# Side-chain choices for a minibinder against a CENP-V/GFA domain protein

The starting design is a 78-residue minibinder that rests its second and third helices against a bacterial CENP-V/GFA domain-containing protein.

Target sequence: MKLSGSCLCGKVQITIPDISQEITVCHCHMCQKFFGSPFLSLQELASDQFTLKGEESVHRYSSSPWAERGFCKNCGSSLFYHALEGGYFFPAGLFEKITGTITEEICYDNKPDFYQLNNNAKKFTEEEFLTHLFKE

Starting binder: GSPVEVDLDELMAELEREINDLLRRRASKKEAAKLFIKFVRKFQKIGEKYPSRVDMKKIRAYFADFLRKMKALRKALQ

This is the structural model for those sequences.
Amino acid sequence: MKLSGSCLCGKVQITIPDISQEITVCHCHMCQKFFGSPFLSLQELASDQFTLKGEESVHRYSSSPWAERGFCKNCGSSLFYHALEGGYFFPAGLFEKITGTITEEICYDNKPDFYQLNNNAKKFTEEEFLTHLFKE
Amino acid sequence: GSPVEVDLDELMAELEREINDLLRRRASKKEAAKLFIKFVRKFQKIGEKYPSRVDMKKIRAYFADFLRKMKALRKALQ
């Protein structure tokens, strides 16, 4: 399924020619601060699995030893999380026609009490998620 | 070396000792996973202590080496 999305002002445009529309939610504290909410993420994409136009409007912040986070420097829209030894994770909300659902929640033990997401997704603590990453 | 490099060298020396101990004892993959998590958190704390762009670049190089060593440990314990 081809997806098209953009930042709020339109200066950054992202095209994904094909992706599974399963959504993973991360409740970690960094995601909450950067996105202002839990991070409802599309699945991981390698750099050759999407096109980004407007790179000159993208600012990349080195958020941890393993990652950077991008936002539009014109309108402030949060654009992605980039795992430096892996790929890119884009917020589902940047894209026009999302037909998928939440299938996984990670860092669930970091979720604040002021919201609930109504779904039957499998939920992982941060420790469970990191254990899974190590074993793969 | 710089203060960040001193902390990173000490962290990697600790990692090597713990990896060698796990290998000597033929420890489980569960124990190796606990070591992985412990050191991810230690790298996070170093990144918080040394947040500059220059220091972060050095921390990232050591983190890549850490990941390589943990992958080798996981394979060795099969």

The binder's A32, A33, F36, M70 and R74 surround F134 on a target helix, while binder I37 meets that helix at E127 and L130. The target's P65 and W66 sit in a loop covered by the binder's V40, Q44, M56, I59, R60 and F63, and binder L67 reaches target E85.

All structures and binding effects here come from computation, with nothing measured. Each design makes one replacement in the parent, meaning the best design so far, and is compared with it.

## 1. Q44W

With Q44W on the binder, predicted affinity roughly matches the parent's. Glutamine on helix 2 lies against target W66, and tryptophan keeps that contact while also reaching M30 and S64. The extra coverage brings no clear benefit, so Q44 stays.

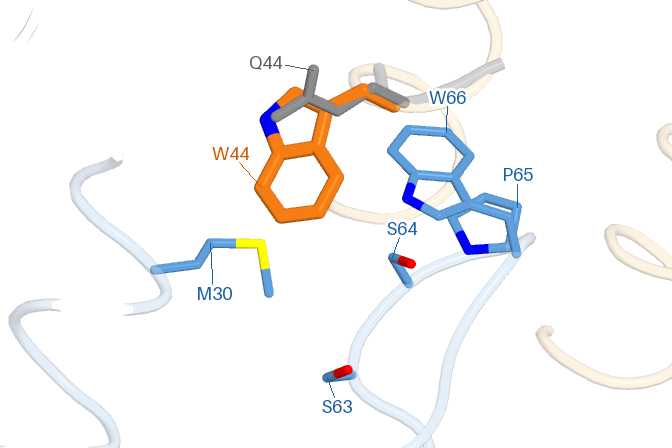
Q44W, with the old side chain in gray, the new one in orange, and target M30, S63, S64, P65 and W66 in blue. Each close-up shows one of several predicted models, with close polar atoms joined by dashes; the text counts only contacts that most of the models share.

## 2. I59A

Predicted affinity for the target improves after I59A. Both side chains touch target P65 from helix 3, but with alanine, binder F43 also reaches P65 and binder M56 gains target S62 and S64. Binder R60 loses its hydrogen bonds to the backbone of target S64 and A67. The smaller residue probably lets its neighbors settle around the loop, and I59A is carried forward.

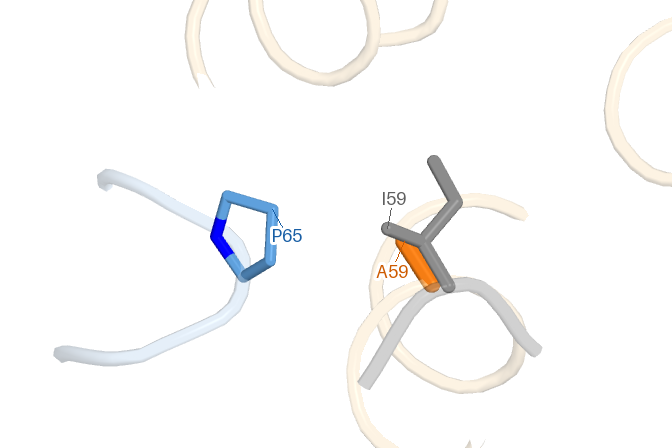
I59A beside target P65.

## 3. K29L

The K29L variant is predicted to bind better than its parent. Lysine and leucine alike only graze target F134, so the contacts do not explain the gain. Leucine's preference for helices might help helix 2, but that is conjecture. K29L is kept.

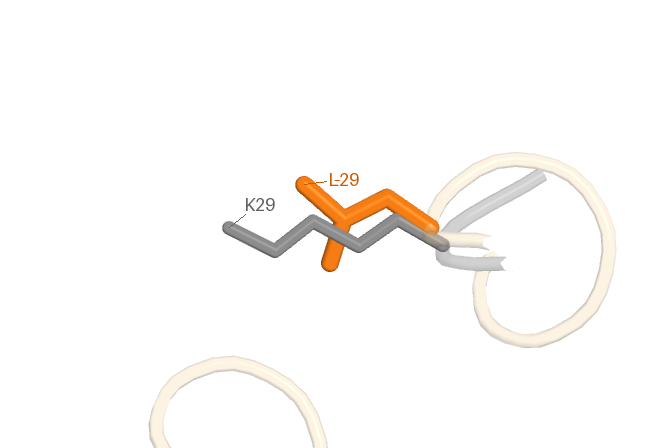
K29L, with no target residue close enough to be drawn.

## 4. R74M

R74M puts computed affinity far below the parent's. Arginine on helix 3 lies against target F134 and K135 and hydrogen-bonds to the F134 backbone. Methionine retains only the nonpolar contact with F134. The lost bond and K135 contact may contribute to the drop, and R74 stays.

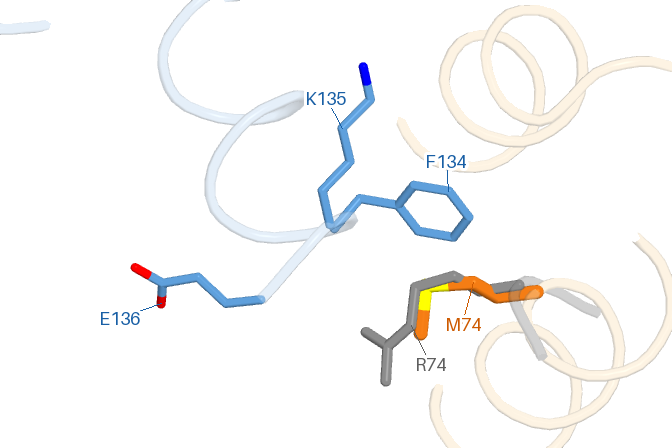
R74M with target F134, K135 and E136.

## 5. R53K

Expected affinity is essentially unchanged after R53K. The arginine on helix 3 just brushes the target's R60, and lysine finds no lasting contact. The replacement keeps a positive charge and builds nothing new, which fits the outcome. The parent stands.

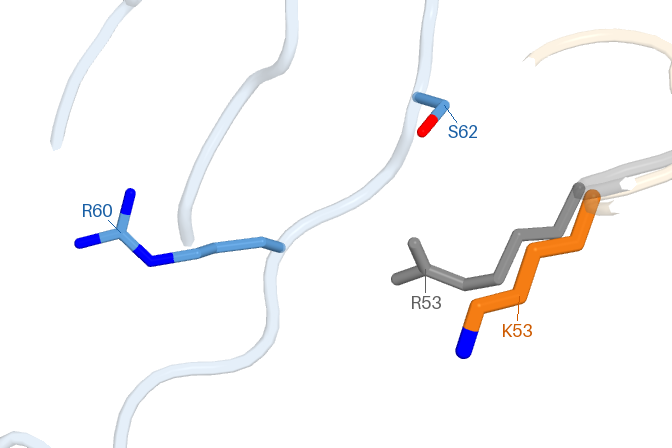
R53K near the target's R60 and S62.

## 6. R60L

For the R60L variant, the modelled interface binds worse. In this parent, binder R60 rests against target L84. Leucine does too, but binder F63 loses its contact with target P65. A branched, nonpolar side chain may disturb the fit beside the loop, and it cannot hydrogen-bond to the backbone there. The replacement is dropped.

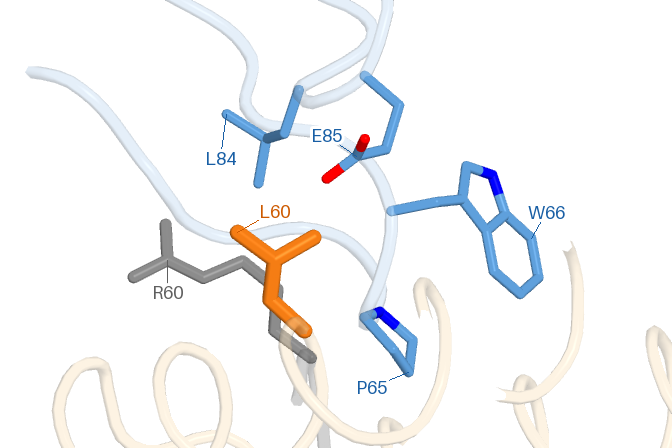
R60L with target P65, W66, L84 and E85.

## 7. M56Y

Placing M56Y on the binder lowers predicted affinity relative to the parent. Methionine on helix 3 spans target S62, S64 and P65, whereas tyrosine touches only P65. Binder F43 shifts from target P65 to W66, binder V40 loses W66, and binder F63 loses P65. The rigid ring seems unable to follow the surface as flexible methionine does, so M56 stays.

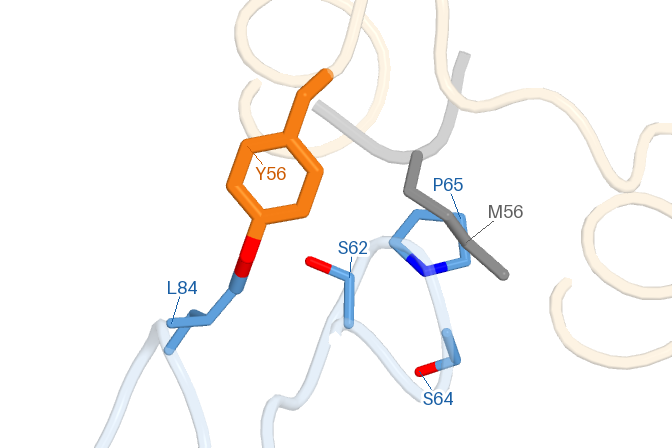
M56Y with target S62, S64, P65 and L84, the old binder overlaid on the new pose.

## 8. R53Q

Computed affinity rises after R53Q. Where arginine only skimmed the target's R60, glutamine settles against target Y61 and S62 and hydrogen-bonds to the S62 backbone. Binder A64 also picks up target E85. A neutral amide probably suits this strand better than arginine or lysine, both of which bring positive charge near a target arginine. R53Q joins the parent.

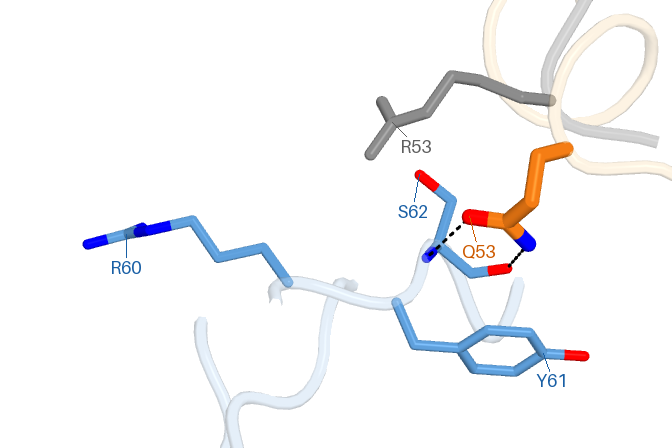
R53Q beside the target's R60, Y61 and S62.

## 9. R74L

The R74L variant is predicted to bind about as well as the parent. Leucine touches target F134 but gives up the backbone hydrogen bond and the K135 contact, and binder A64 leaves target E85. Methionine loses the same arginine contacts and fares far worse, though in an earlier parent, so those losses alone cannot explain both results. R74 is retained.

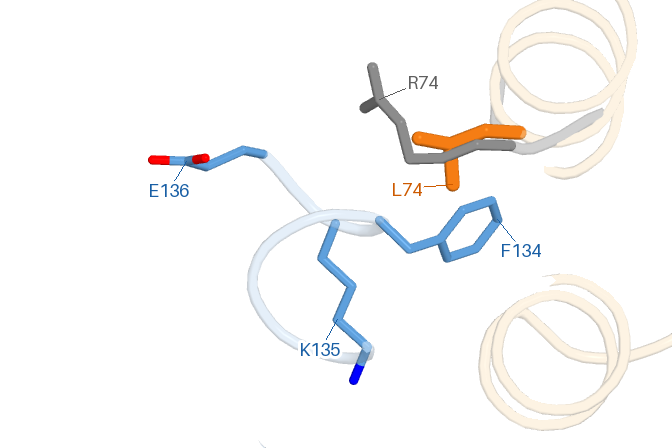
R74L with target F134, K135 and E136.

## 10. A32Y

With A32Y, predicted affinity falls far below the parent's. Tyrosine on helix 2 touches target F134, as alanine does, but contacts disappear elsewhere. Binder F36 leaves target L130, binder A64 leaves target E85, and binder R60 loses a salt bridge to target E68. The large ring probably disturbs the seating of the binder, and A32 stays.

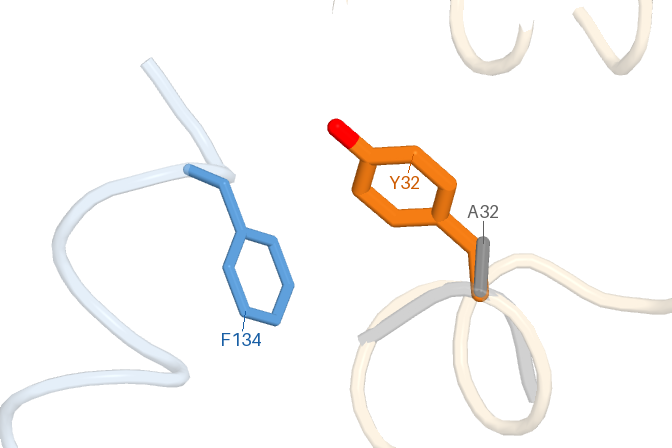
A32Y beside target F134.

## 11. Q44S

Modelled affinity stays about level after Q44S. Serine still touches target W66, as glutamine does. Together with the tryptophan result, this suggests that side-chain size matters little at position 44. The parent keeps glutamine.

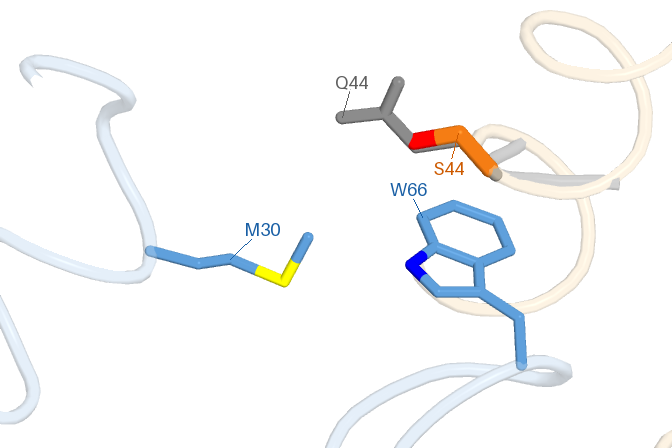
Q44S with target M30 and W66.

## 12. A33V

For the A33V variant, predicted binding is much the same as the parent's. Valine on helix 2 keeps alanine's contact with target F134 and adds T131, while binder R74 gains a hydrogen bond to the backbone of target E136. There appears to be room for a little more bulk but no clear reward, so A33 remains.

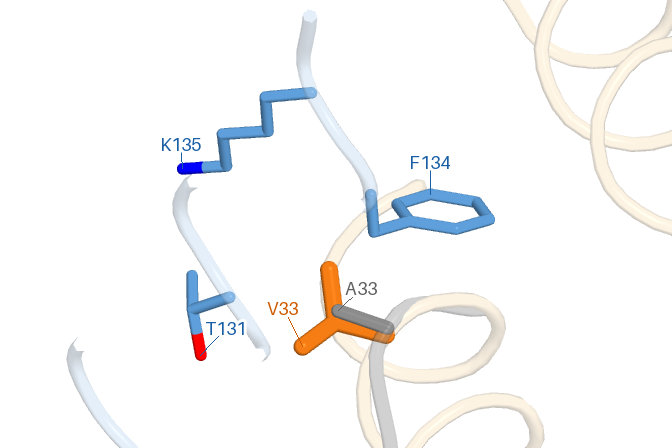
A33V with target T131, F134 and K135.

## 13. M56T

M56T sharply decreases computed affinity relative to the parent. Threonine holds none of methionine's contacts with target S62, S64 and P65. Binder Q53 also loses target Y61 and its bond to the S62 backbone, and binder F43 moves from target P65 to W66. Binder R74 gains a bond to the target E136 backbone, which does not compensate. Threonine is probably too short to span the gap, and M56 stays.

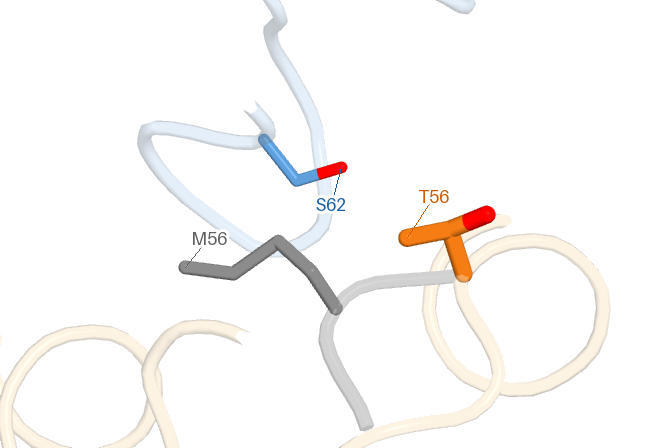
M56T with target S62, the old binder overlaid on the new pose.

## 14. A32F

Expected affinity is greatly reduced after A32F. Position 32 still touches target F134, but binder M70 no longer does. Binder R74 also loses target K135, and binder A64 loses target E85. Since phenylalanine and tyrosine both fare badly, ring bulk is a likelier cause than tyrosine's hydroxyl. Alanine is kept.

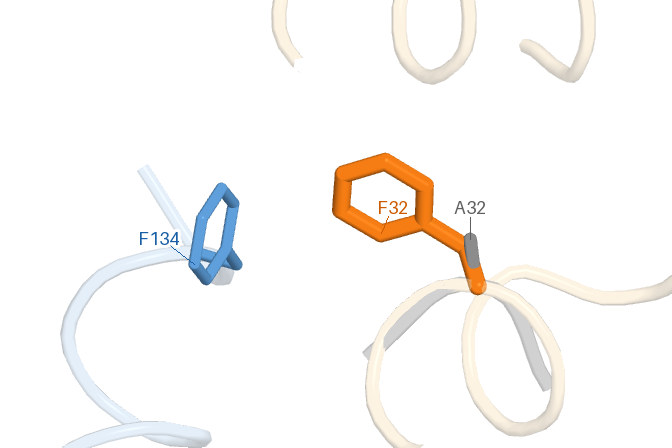
A32F beside target F134.

## 15. F63L

The F63L variant is predicted to bind far worse. Phenylalanine on helix 3 covers target P65 and W66, while leucine reaches only W66. Binder F43 loses P65 as well, and binder A64 loses target E85. Along the target helix, binder I37 trades E127 for T131 and binder V40 gains L130. The broad aromatic face probably helps seat the proline, so F63 stays.

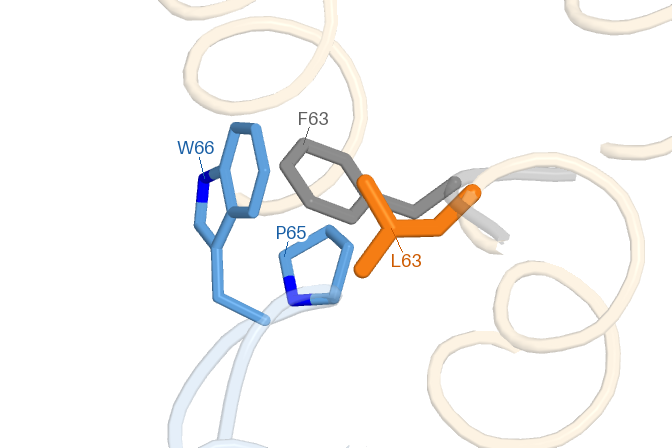
F63L with target P65 and W66.

## 16. R60Q

With R60Q on the binder, predicted affinity rises above the parent's. In this parent, arginine hydrogen-bonds to target S62, forms a salt bridge with E68 and touches L84. Glutamine gives up those polar contacts, keeps L84, adds P65 and hydrogen-bonds to the backbone of S64 and A67. Binder R74 also gains a bond to the target E136 backbone.

An amide can both donate and accept hydrogen bonds, which may explain why glutamine suits this backbone where the similarly sized leucine does not. R60Q is carried forward.

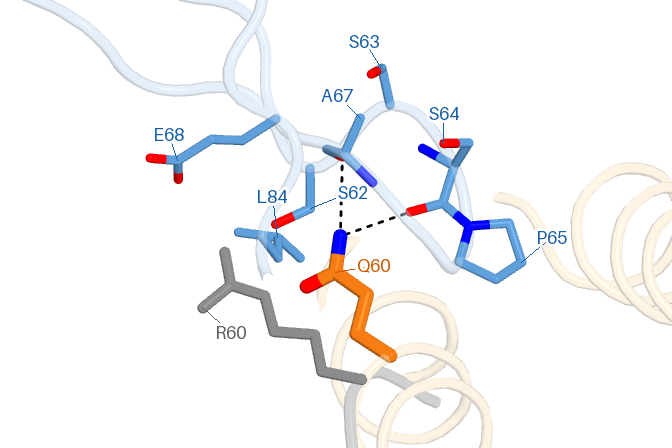
R60Q with target S62, S64, P65, A67, E68 and L84.

## The final design and what the target wants

The best design is design 16, which combines K29L, R53Q, I59A and R60Q. It is predicted to bind far better than the start, and its interface is modelled with confidence.

Final binder: GSPVEVDLDELMAELEREINDLLRRRASLKEAAKLFIKFVRKFQKIGEKYPSQVDMKKAQAYFADFLRKMKALRKALQ

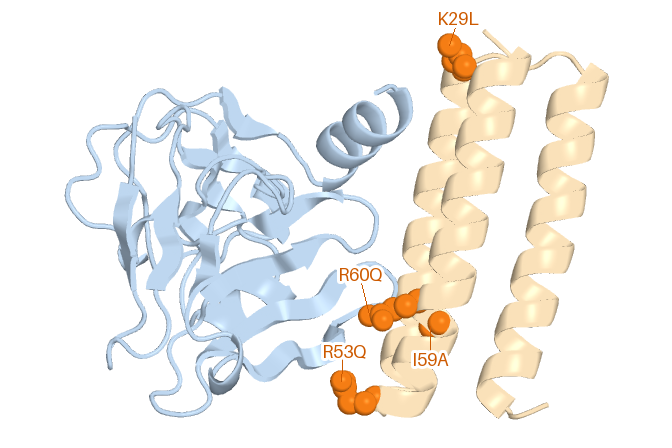
The whole final complex, with the target in pale blue, the binder in pale orange and the side chains that differ from the start as orange spheres.

Around the target's P65 and W66, the predictions favor a close nonpolar fit: aromatic F63, long and flexible M56, and small A59 on the binder. Leucine at 63 and tyrosine or threonine at 56 are best avoided. Along the neighboring target backbone at S62, S64 and A67, they favor neutral amides, with glutamine preferred to arginine at binder positions 53 and 60. Leucine at 60 is disfavored.

Around target F134, the predictions favor keeping binder position 32 small and free of aromatic rings, alongside the nonpolar F36 and M70, which are not varied here. Arginine is a sound choice at 74, where leucine is tolerated and methionine is costly in the parents tested. Leucine is preferred to lysine at 29, though no contact shows why. Binder positions 33 and 44 accept the replacements tried, but extra contact there brings no clear predicted gain.